# Mutations in a nanobody against a BppU N-terminal domain-containing protein

The target was a BppU N-terminal domain-containing protein from a marine sediment metagenome.

Target sequence: MTQVIFNKNDNLLEVVGLKNVVTDTFINTATVTATLVDSKDVNVVGESWPITLSYVAASDGLYQAILKDTMTLVSGGLYTAKIDADDGPNKRAHWEFPVRAETRLGS

Starting nanobody, numbered sequentially along the chain: QVQLVESGGGLVQAGGSLRLSCAASGSGFIIGVMGWYRQAPGKQRELVAAIDVFLLTKYADSVKGRFTLSRDNAKNTVYLQMNSLKPEDTAVYYCNVDIGRDYWGQGTQVTVSS

Predicted starting complex, target first:
């Protein structure tokens, strides 16, 4: 499933449920960062990348950031969210999620 | 909300192989522990295998060396390769995602005939 983000809006970016399988414990101490790139692997204009997703206090491995409304996105365009989590030696992970930009109806 | 799409179950002869897959979707990027549990008739549901986002794995002793769990983080999908299947592996296999709350698939039947 491709996540949708909206041009000319703040968008909530979440990483949910970061957890260690061996200890069966949520990871609340990671450094989580994101970069949004276009189809040519070029950083989207309007933000300083990477952005930091902040741990939500008293949550279970929930990290959040706002993708600011100042980003330049093309409606219908395809982008990639590159997510990195780092919780120390041998606990580093990378994801790339497809993202589609849309314009809200009535805007 | 998390939705889980399972595939790959069925009937197989002892000594055979099956591959199960489970894709997770929902709001946000879902980065919890994913895995498989199974439940045979008259028994409690038991962990078969689990994998975290760092690709660290945990297996039930009864399946070690025969089952391999892998994860494609970009697709939020886990794959369970089941080799050297035995009649005692016969069960309903449930995909699980643990993100502070457990989400479960509908279950897929695996039947191993002798």
């Amino acid at each position: 499933m491709t996540q949708v983000i909206f041009n000319k809006n703040d968008n909530l970016l979440e990483v949910v449920g970061l957890k260690n399988v061996v200890t069966d414990t949520f990871i609340n101490t990671a450094t989580v960062t994101a970069t949004l790139v276009d189809s040519k692997d070029v950083n989207v204009v309007g933000e300083s990348w990477p952005i930091t997703l902040s741990y939500v206090a008293a949550s279970d491995g929930l990290y959040q950031a706002i993708l600011k409304d100042t980003m330049t996105l093309v409606s219908g365009g395809l982008y990639t969210a590159k997510i990195d989590a780092d919780d120390g030696p041998n606990k580093r992970a990378h994801w790339e999620f497809p993202v589609r930009a849309e314009t809200r109806l009535g805007s | 909300q998390v939705q889980l799409v399972e595939s790959g179950g069925g009937l197989v002869q002892a000594g055979g192989s099956l591959r199960l897959s489970c894709a997770a979707s929902g709001s946000g990027f879902i980065i919890g522990v994913m895995g498989w549990y199974r439940q045979a008739p008259g028994k409690q549901r038991e962990l078969v295998a689990a994998i975290d986002v760092f690709l660290l794995t945990k297996y039930a002793d009864s399946v070690k060396g025969r089952f391999t769990l892998s994860r494609d983080n970009a697709k939020n999908t886990v794959y369970l390769q089941m080799n050297s299947l035995k009649p005692e592996d016969t069960a309903v296999y449930y995909c699980n995602v643990d993100i502070g709350r457990d989400y479960w698939g509908q279950g897929t039947q695996v039947t191993v005939s002798s």

Nothing was measured in the laboratory: the structures were predicted, and each effect was judged from the computed interface.

## Aspartate 98 to asparagine

In the starting nanobody, the initial reference, Asp98 of CDR3 formed a salt bridge with target Lys19 but lay near the like-charged target Asp24. Mutation to asparagine left predicted binding essentially unchanged, and aspartate was kept. Asn98 hydrogen-bonded to Lys19, and binder Val53 gained contact with target Leu18. Relief of repulsion may have offset the lost salt bridge.

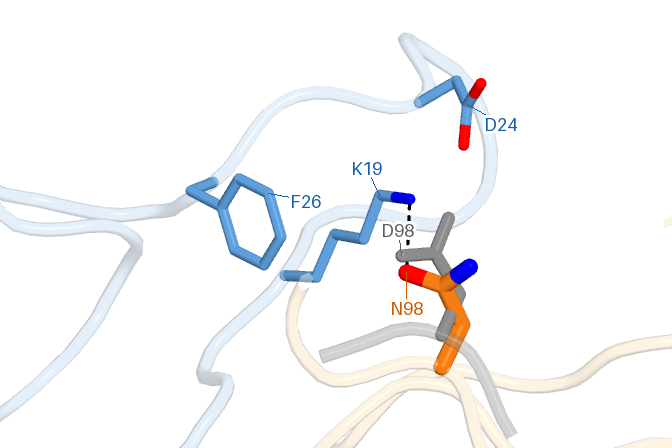
Aspartate 98 (gray) to asparagine (orange), with target Lys19, Asp24 and Phe26 in blue. Dashes in these pictures mark polar contacts in a single prediction; the text follows the consensus of the predictions, so the two can differ.

## Phenylalanine 54 to leucine

Binder Phe54, in CDR2, rested against target Ile27 and the strand residues Lys91, Arg92 and Ala93. Predicted affinity decreased when it became leucine. The variant could not be placed reliably on the target, but a smaller, branched side chain would probably cover this patch less fully than a flat ring.

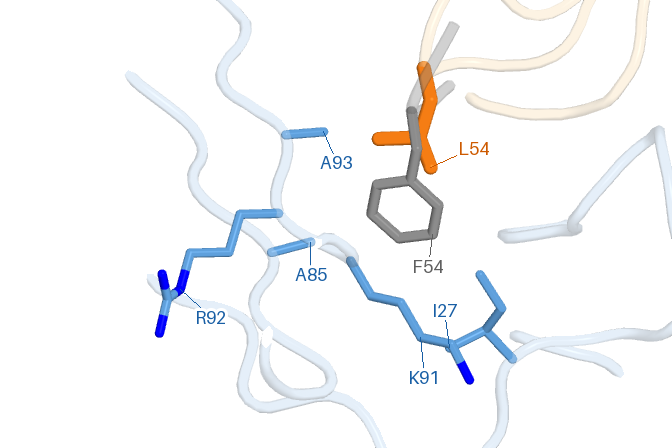
Phenylalanine 54 to leucine, with target Ile27, Ala85, Lys91, Arg92 and Ala93.

## Aspartate 52 to tyrosine

Tyrosine replaced Asp52 of CDR2, which touched target Asn20 and Val21 and hydrogen-bonded to the Val21 backbone. Predicted binding was reduced, and the new contacts were uncertain. A bulky ring was unlikely to reproduce the short carboxylate's bond to this target loop.

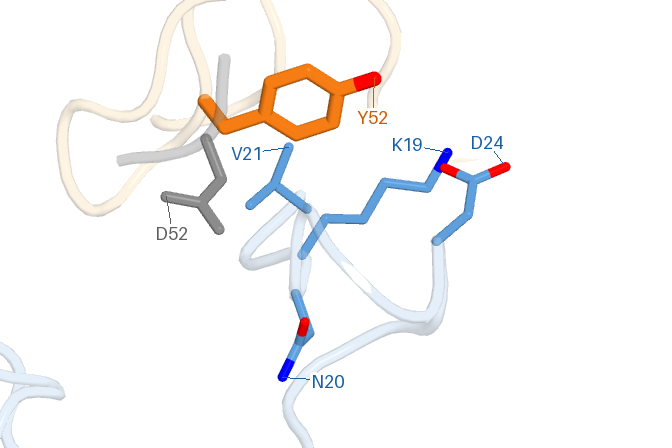
Aspartate 52 to tyrosine, beside target Lys19, Asn20, Val21 and Asp24.

## Aspartate 52 to threonine

The same aspartate, with its bond to the target Val21 backbone, was changed to the small, polar threonine. This lowered predicted affinity and gave no dependable binding geometry. Since small and large replacements both fared worse, the carboxylate itself probably mattered, beyond its size.

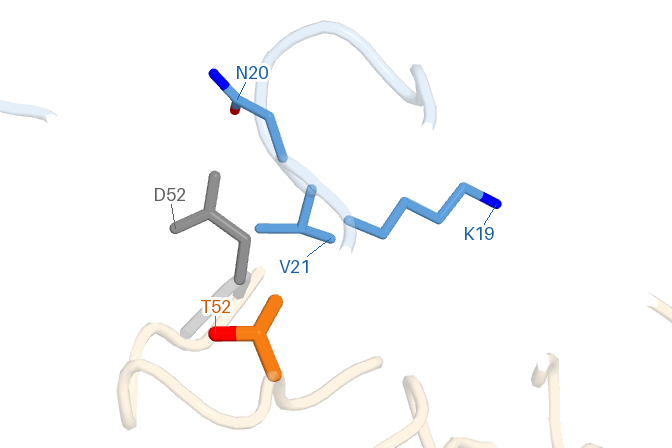
Aspartate 52 to threonine, beside target Lys19, Asn20 and Val21.

## Phenylalanine 54 to aspartate

Aspartate took the place of the binder ring that covered target Ile27 and Lys91 to Ala93. Predicted binding was reduced, with no trustworthy model of the complex. Although Lys91 and Arg92 are basic, the patch seemed to favor nonpolar packing over an opposite charge.

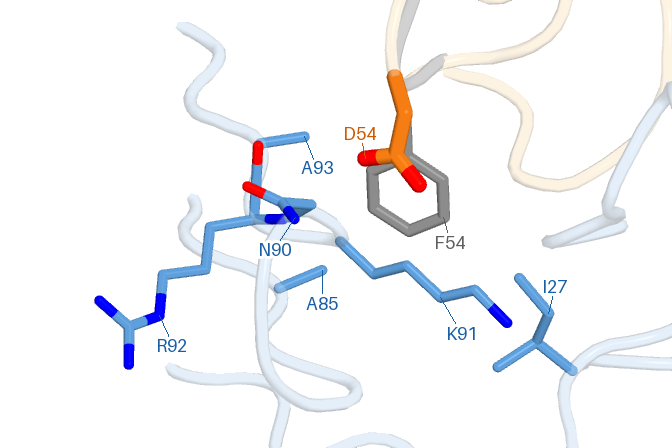
Phenylalanine 54 to aspartate, laid onto the reference pose, with target Ile27, Ala85 and Asn90 to Ala93.

## Phenylalanine 54 to histidine

Histidine offered a different aromatic ring where binder Phe54 met target Ile27 and the Lys91 to Ala93 strand. Predicted affinity decreased. The variant's placement was unclear, but aromaticity alone appeared insufficient, perhaps because imidazole is smaller and more polar than a phenyl ring.

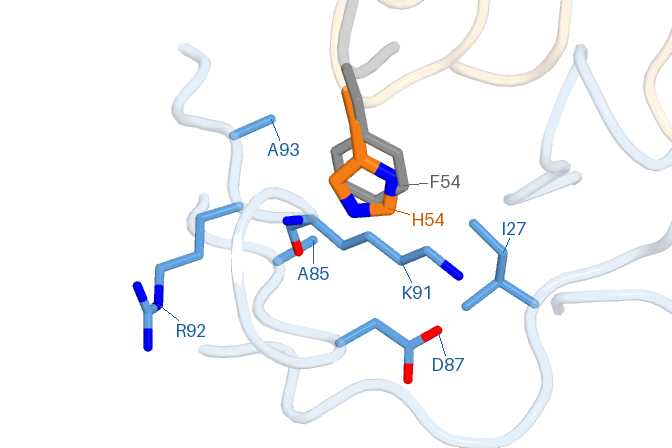
Phenylalanine 54 to histidine, with target Ile27, Ala85, Asp87 and Lys91 to Ala93.

## Leucine 56 to isoleucine

Leu56 of CDR2, which leaned on target Val22, was exchanged for its isomer isoleucine. Predicted binding stayed about the same, so the reference retained leucine. Ile56 contacted target Val21 instead, apparently trading one hydrophobic contact for a comparable one.

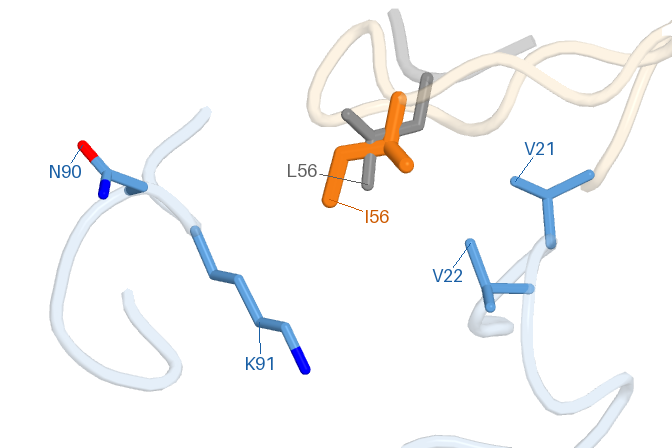
Leucine 56 to isoleucine, near target Val21, Val22, Asn90 and Lys91.

## Phenylalanine 54 to lysine

This variant put lysine in place of binder Phe54, whose partners included target Ile27, Lys91 and Arg92. Predicted affinity fell, and no clear arrangement emerged. A flexible chain would probably pack less well than the ring, and its positive charge may have been unwelcome beside two basic residues.

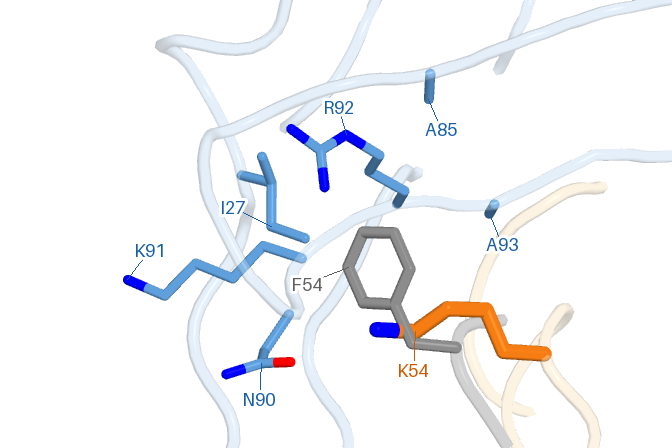
Phenylalanine 54 to lysine, with target Ile27, Ala85 and Asn90 to Ala93.

## Glycine 32 to lysine

Gly32 of CDR1 only grazed target Val16 and Gly17. Lysine at this position reduced predicted binding. Its contacts could not be assigned, but a side chain here may have crowded the neighboring backbone hydrogen bond between binder Ile31 and target Val16.

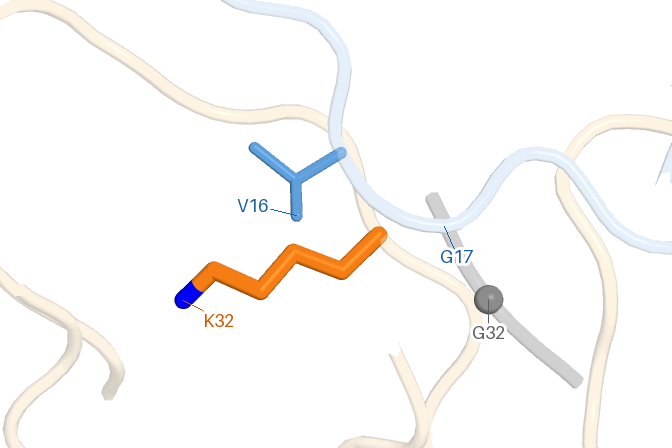
Glycine 32 to lysine, next to target Val16 and Gly17.

## Phenylalanine 54 to arginine

Arginine, which ends in a flat, charged group, was substituted for binder Phe54 over target Ile27 and Lys91 to Ala93. The result was a decrease in predicted affinity, without a reliable structure. A planar cation was apparently no substitute for a hydrophobic ring beside this basic strand.

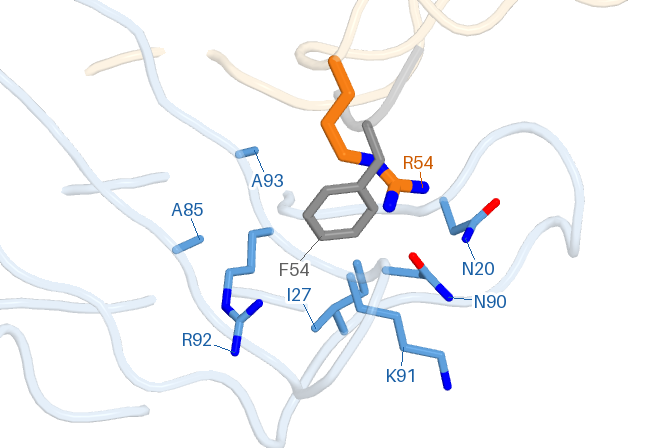
Phenylalanine 54 to arginine, with target Asn20, Ile27, Ala85 and Asn90 to Ala93.

## Phenylalanine 54 to asparagine

Binder Phe54, still packed against target Ile27 and Lys91 to Ala93, was mutated to neutral asparagine. Predicted binding weakened, and the geometry remained unresolved. This suggested that the losses at position 54 shared a cause other than charge, most likely removal of the broad nonpolar face.

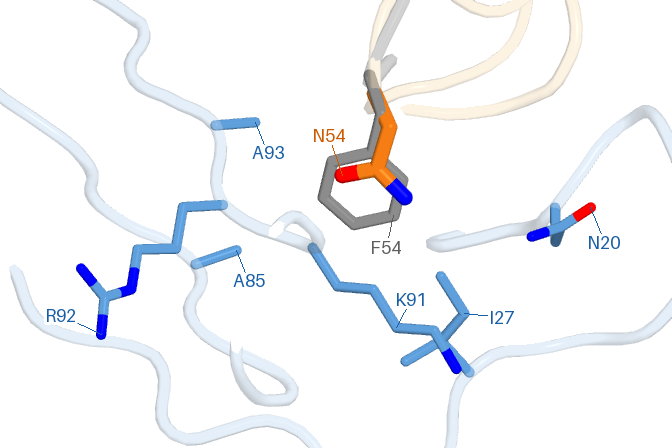
Phenylalanine 54 to asparagine, with target Asn20, Ile27, Ala85 and Lys91 to Ala93.

## Glycine 100 to leucine

Gly100 of CDR3 made only marginal contact with target Phe26 and Asp60. With leucine there, predicted affinity decreased. No credible pose was obtained; the loop may have needed glycine's backbone freedom or lacked room for a side chain.

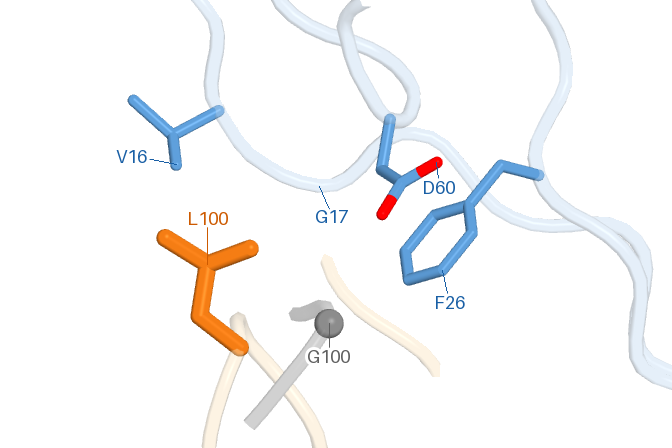
Glycine 100 to leucine, near target Val16, Gly17, Phe26 and Asp60.

## Phenylalanine 29 to glutamine

Glutamine replaced Phe29 of CDR1, whose ring contacted target Gln3, Leu13, Ala81, Ile83 and Phe97 while its backbone hydrogen-bonded to those of target Glu14 and Val16. Predicted affinity increased greatly, and this variant became the reference.

Gln29 preserved the backbone bonds and the Phe97 contact. It gave up the ring's other partners, but lay against target Val15 and formed a hydrogen bond to target Trp95. Binder Phe54 also gained contact with target Leu18. Glutamine may have suited the site because its methylene groups could pack while its amide supplied a directional bond that phenylalanine could not.

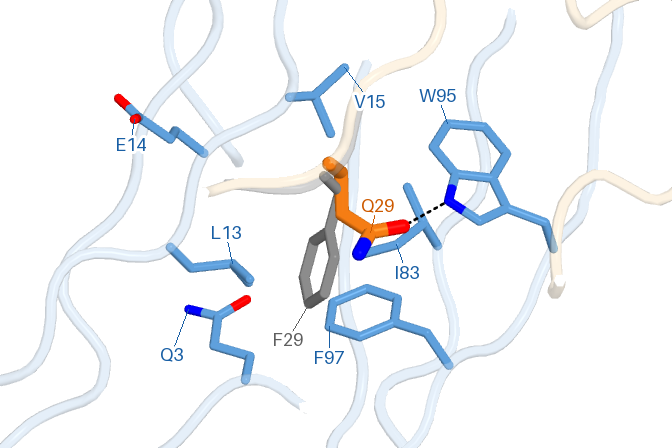
Phenylalanine 29 to glutamine, among target Gln3, Leu13, Glu14, Val15, Ile83, Trp95 and Phe97.

## Glycine 32 to glutamine

In the reference carrying Gln29, binder Gly32, which lightly touched target Val16 and Gly17, was changed to glutamine. Predicted binding was sharply reduced, and the complex could not be modelled with confidence. Together with the lysine result, this pointed to limited space or a glycine-dependent backbone shape more than to charge.

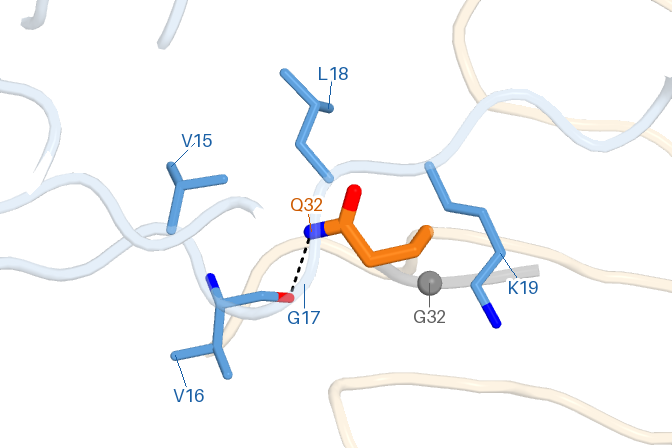
Glycine 32 to glutamine, alongside target Val15 to Lys19.

## Aspartate 52 to tyrosine, with Gln29

Tyrosine was again substituted for binder Asp52, which still contacted target Asn20 and bonded to the target Val21 backbone. A large decrease in predicted affinity followed, with no well-defined pose. The gain from Gln29 apparently had not made this CDR2 anchor dispensable.

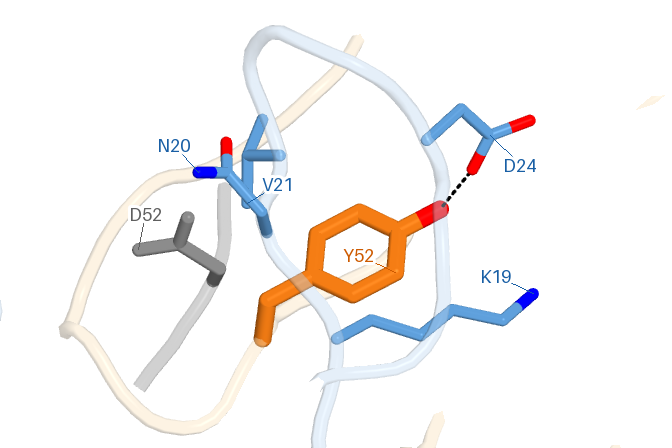
Aspartate 52 to tyrosine, with target Lys19, Asn20, Val21 and Asp24.

## Isoleucine 31 to methionine

Ile31 of CDR1 sat against target Val15 and Trp95 and shared a backbone hydrogen bond with target Val16. Methionine improved predicted binding and was carried forward with Gln29 as the new reference.

Met31 kept the same partners, while binder Val53 lost a contact with target Ala93, so the contacts did not explain the gain. The unbranched, more flexible side chain may simply have fitted more comfortably against Val15 and the Trp95 ring.

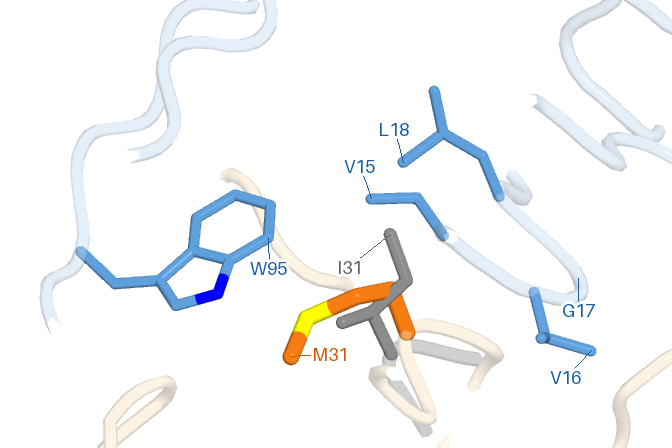
Isoleucine 31 to methionine, with target Val15 to Leu18 and Trp95.

## Glycine 100 to methionine

Methionine was introduced at binder Gly100, which skimmed target Phe26 and Asp60. Predicted affinity dropped steeply. Met100 made only faint contact with Phe26; elsewhere, binder Ile99 lost its packing against target Val16, and binder Gly32 gained a backbone hydrogen bond to target Gly17. These shifts hardly accounted for so large a loss, although the side chain, like leucine, may have distorted CDR3.

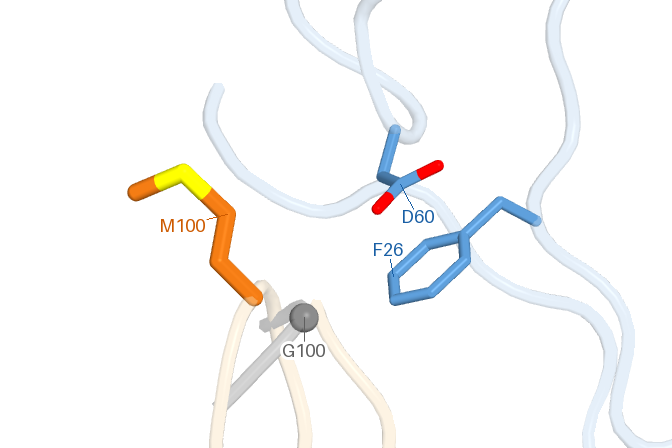
Glycine 100 to methionine, near target Phe26 and Asp60.

## Isoleucine 30 to leucine

Ile30 of CDR1 scarcely reached target Val16. Changing it to leucine had no appreciable effect on predicted binding, and the mutation was not retained. Leu30 was equally peripheral, which probably explained the tolerance. Binder Gly32 gained a backbone hydrogen bond to target Gly17 without evident benefit.

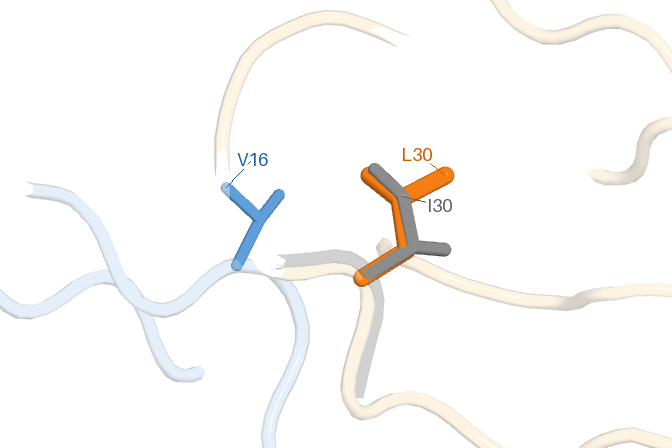
Isoleucine 30 to leucine, beside target Val16.

## Phenylalanine 54 to aspartate, with Gln29 and Met31

Aspartate was retested at binder Phe54, which now contacted target Leu18 and Ala85 as well as Ile27, Lys91, Arg92 and Ala93. Predicted binding was greatly reduced, and the variant had no reliable placement. A short, charged group would probably leave this nonpolar surface uncovered and be costly to bury.

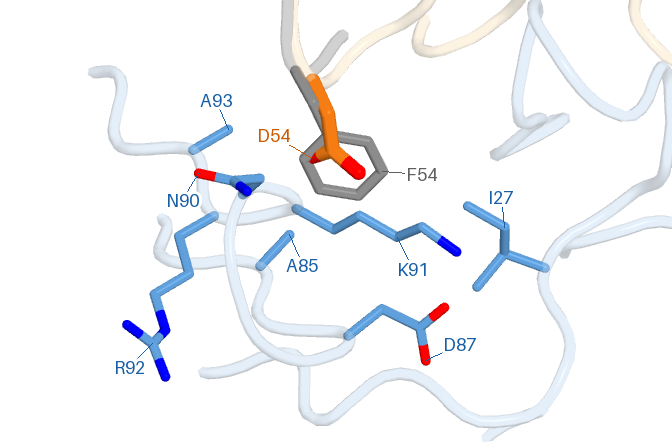
Phenylalanine 54 to aspartate, laid onto the reference pose, with target Ile27, Ala85, Asp87 and Asn90 to Ala93.

## The final design and the target's preferences

The best design combined phenylalanine 29 to glutamine with isoleucine 31 to methionine. Its predicted affinity was far higher than that of the starting nanobody, although confidence in the modelled interface was only moderate.

Final sequence: QVQLVESGGGLVQAGGSLRLSCAASGSGQIMGVMGWYRQAPGKQRELVAAIDVFLLTKYADSVKGRFTLSRDNAKNTVYLQMNSLKPEDTAVYYCNVDIGRDYWGQGTQVTVSS

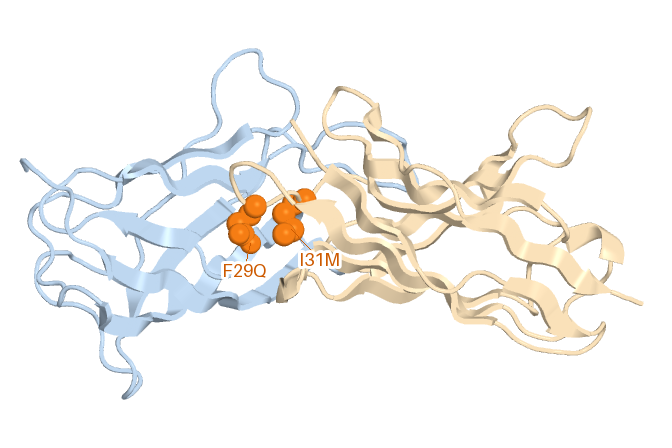
The final complex, with the target pale blue, the binder pale orange and the mutated side chains Gln29 and Met31 as orange spheres.

The predictions favored a binder whose CDR1 backbone, at positions 29, 31 and 32, paired with the target strand at Glu14 and Val16. Along that pairing, they preferred glutamine at 29, able to pack and to hydrogen-bond to target Trp95, and a flexible hydrophobic methionine at 31, against target Val15 and Trp95. In CDR2 they favored aspartate at 52 for the target Val21 backbone and a nonpolar phenyl ring at 54 for the patch around target Leu18, Ile27, Ala85 and Ala93. Binder Val33, Val53, Asn73 and Ile99 added packing but were not varied.

Conservative mutations at binder positions 30, 56 and 98 were tolerated without gain, even when the salt bridge to target Lys19 was removed. The predictions argued against replacing Asp52 with threonine or tyrosine, exchanging Phe54 for a smaller, polar or charged residue, and adding large side chains at Gly32 or Gly100, however little those glycines appeared to touch the target.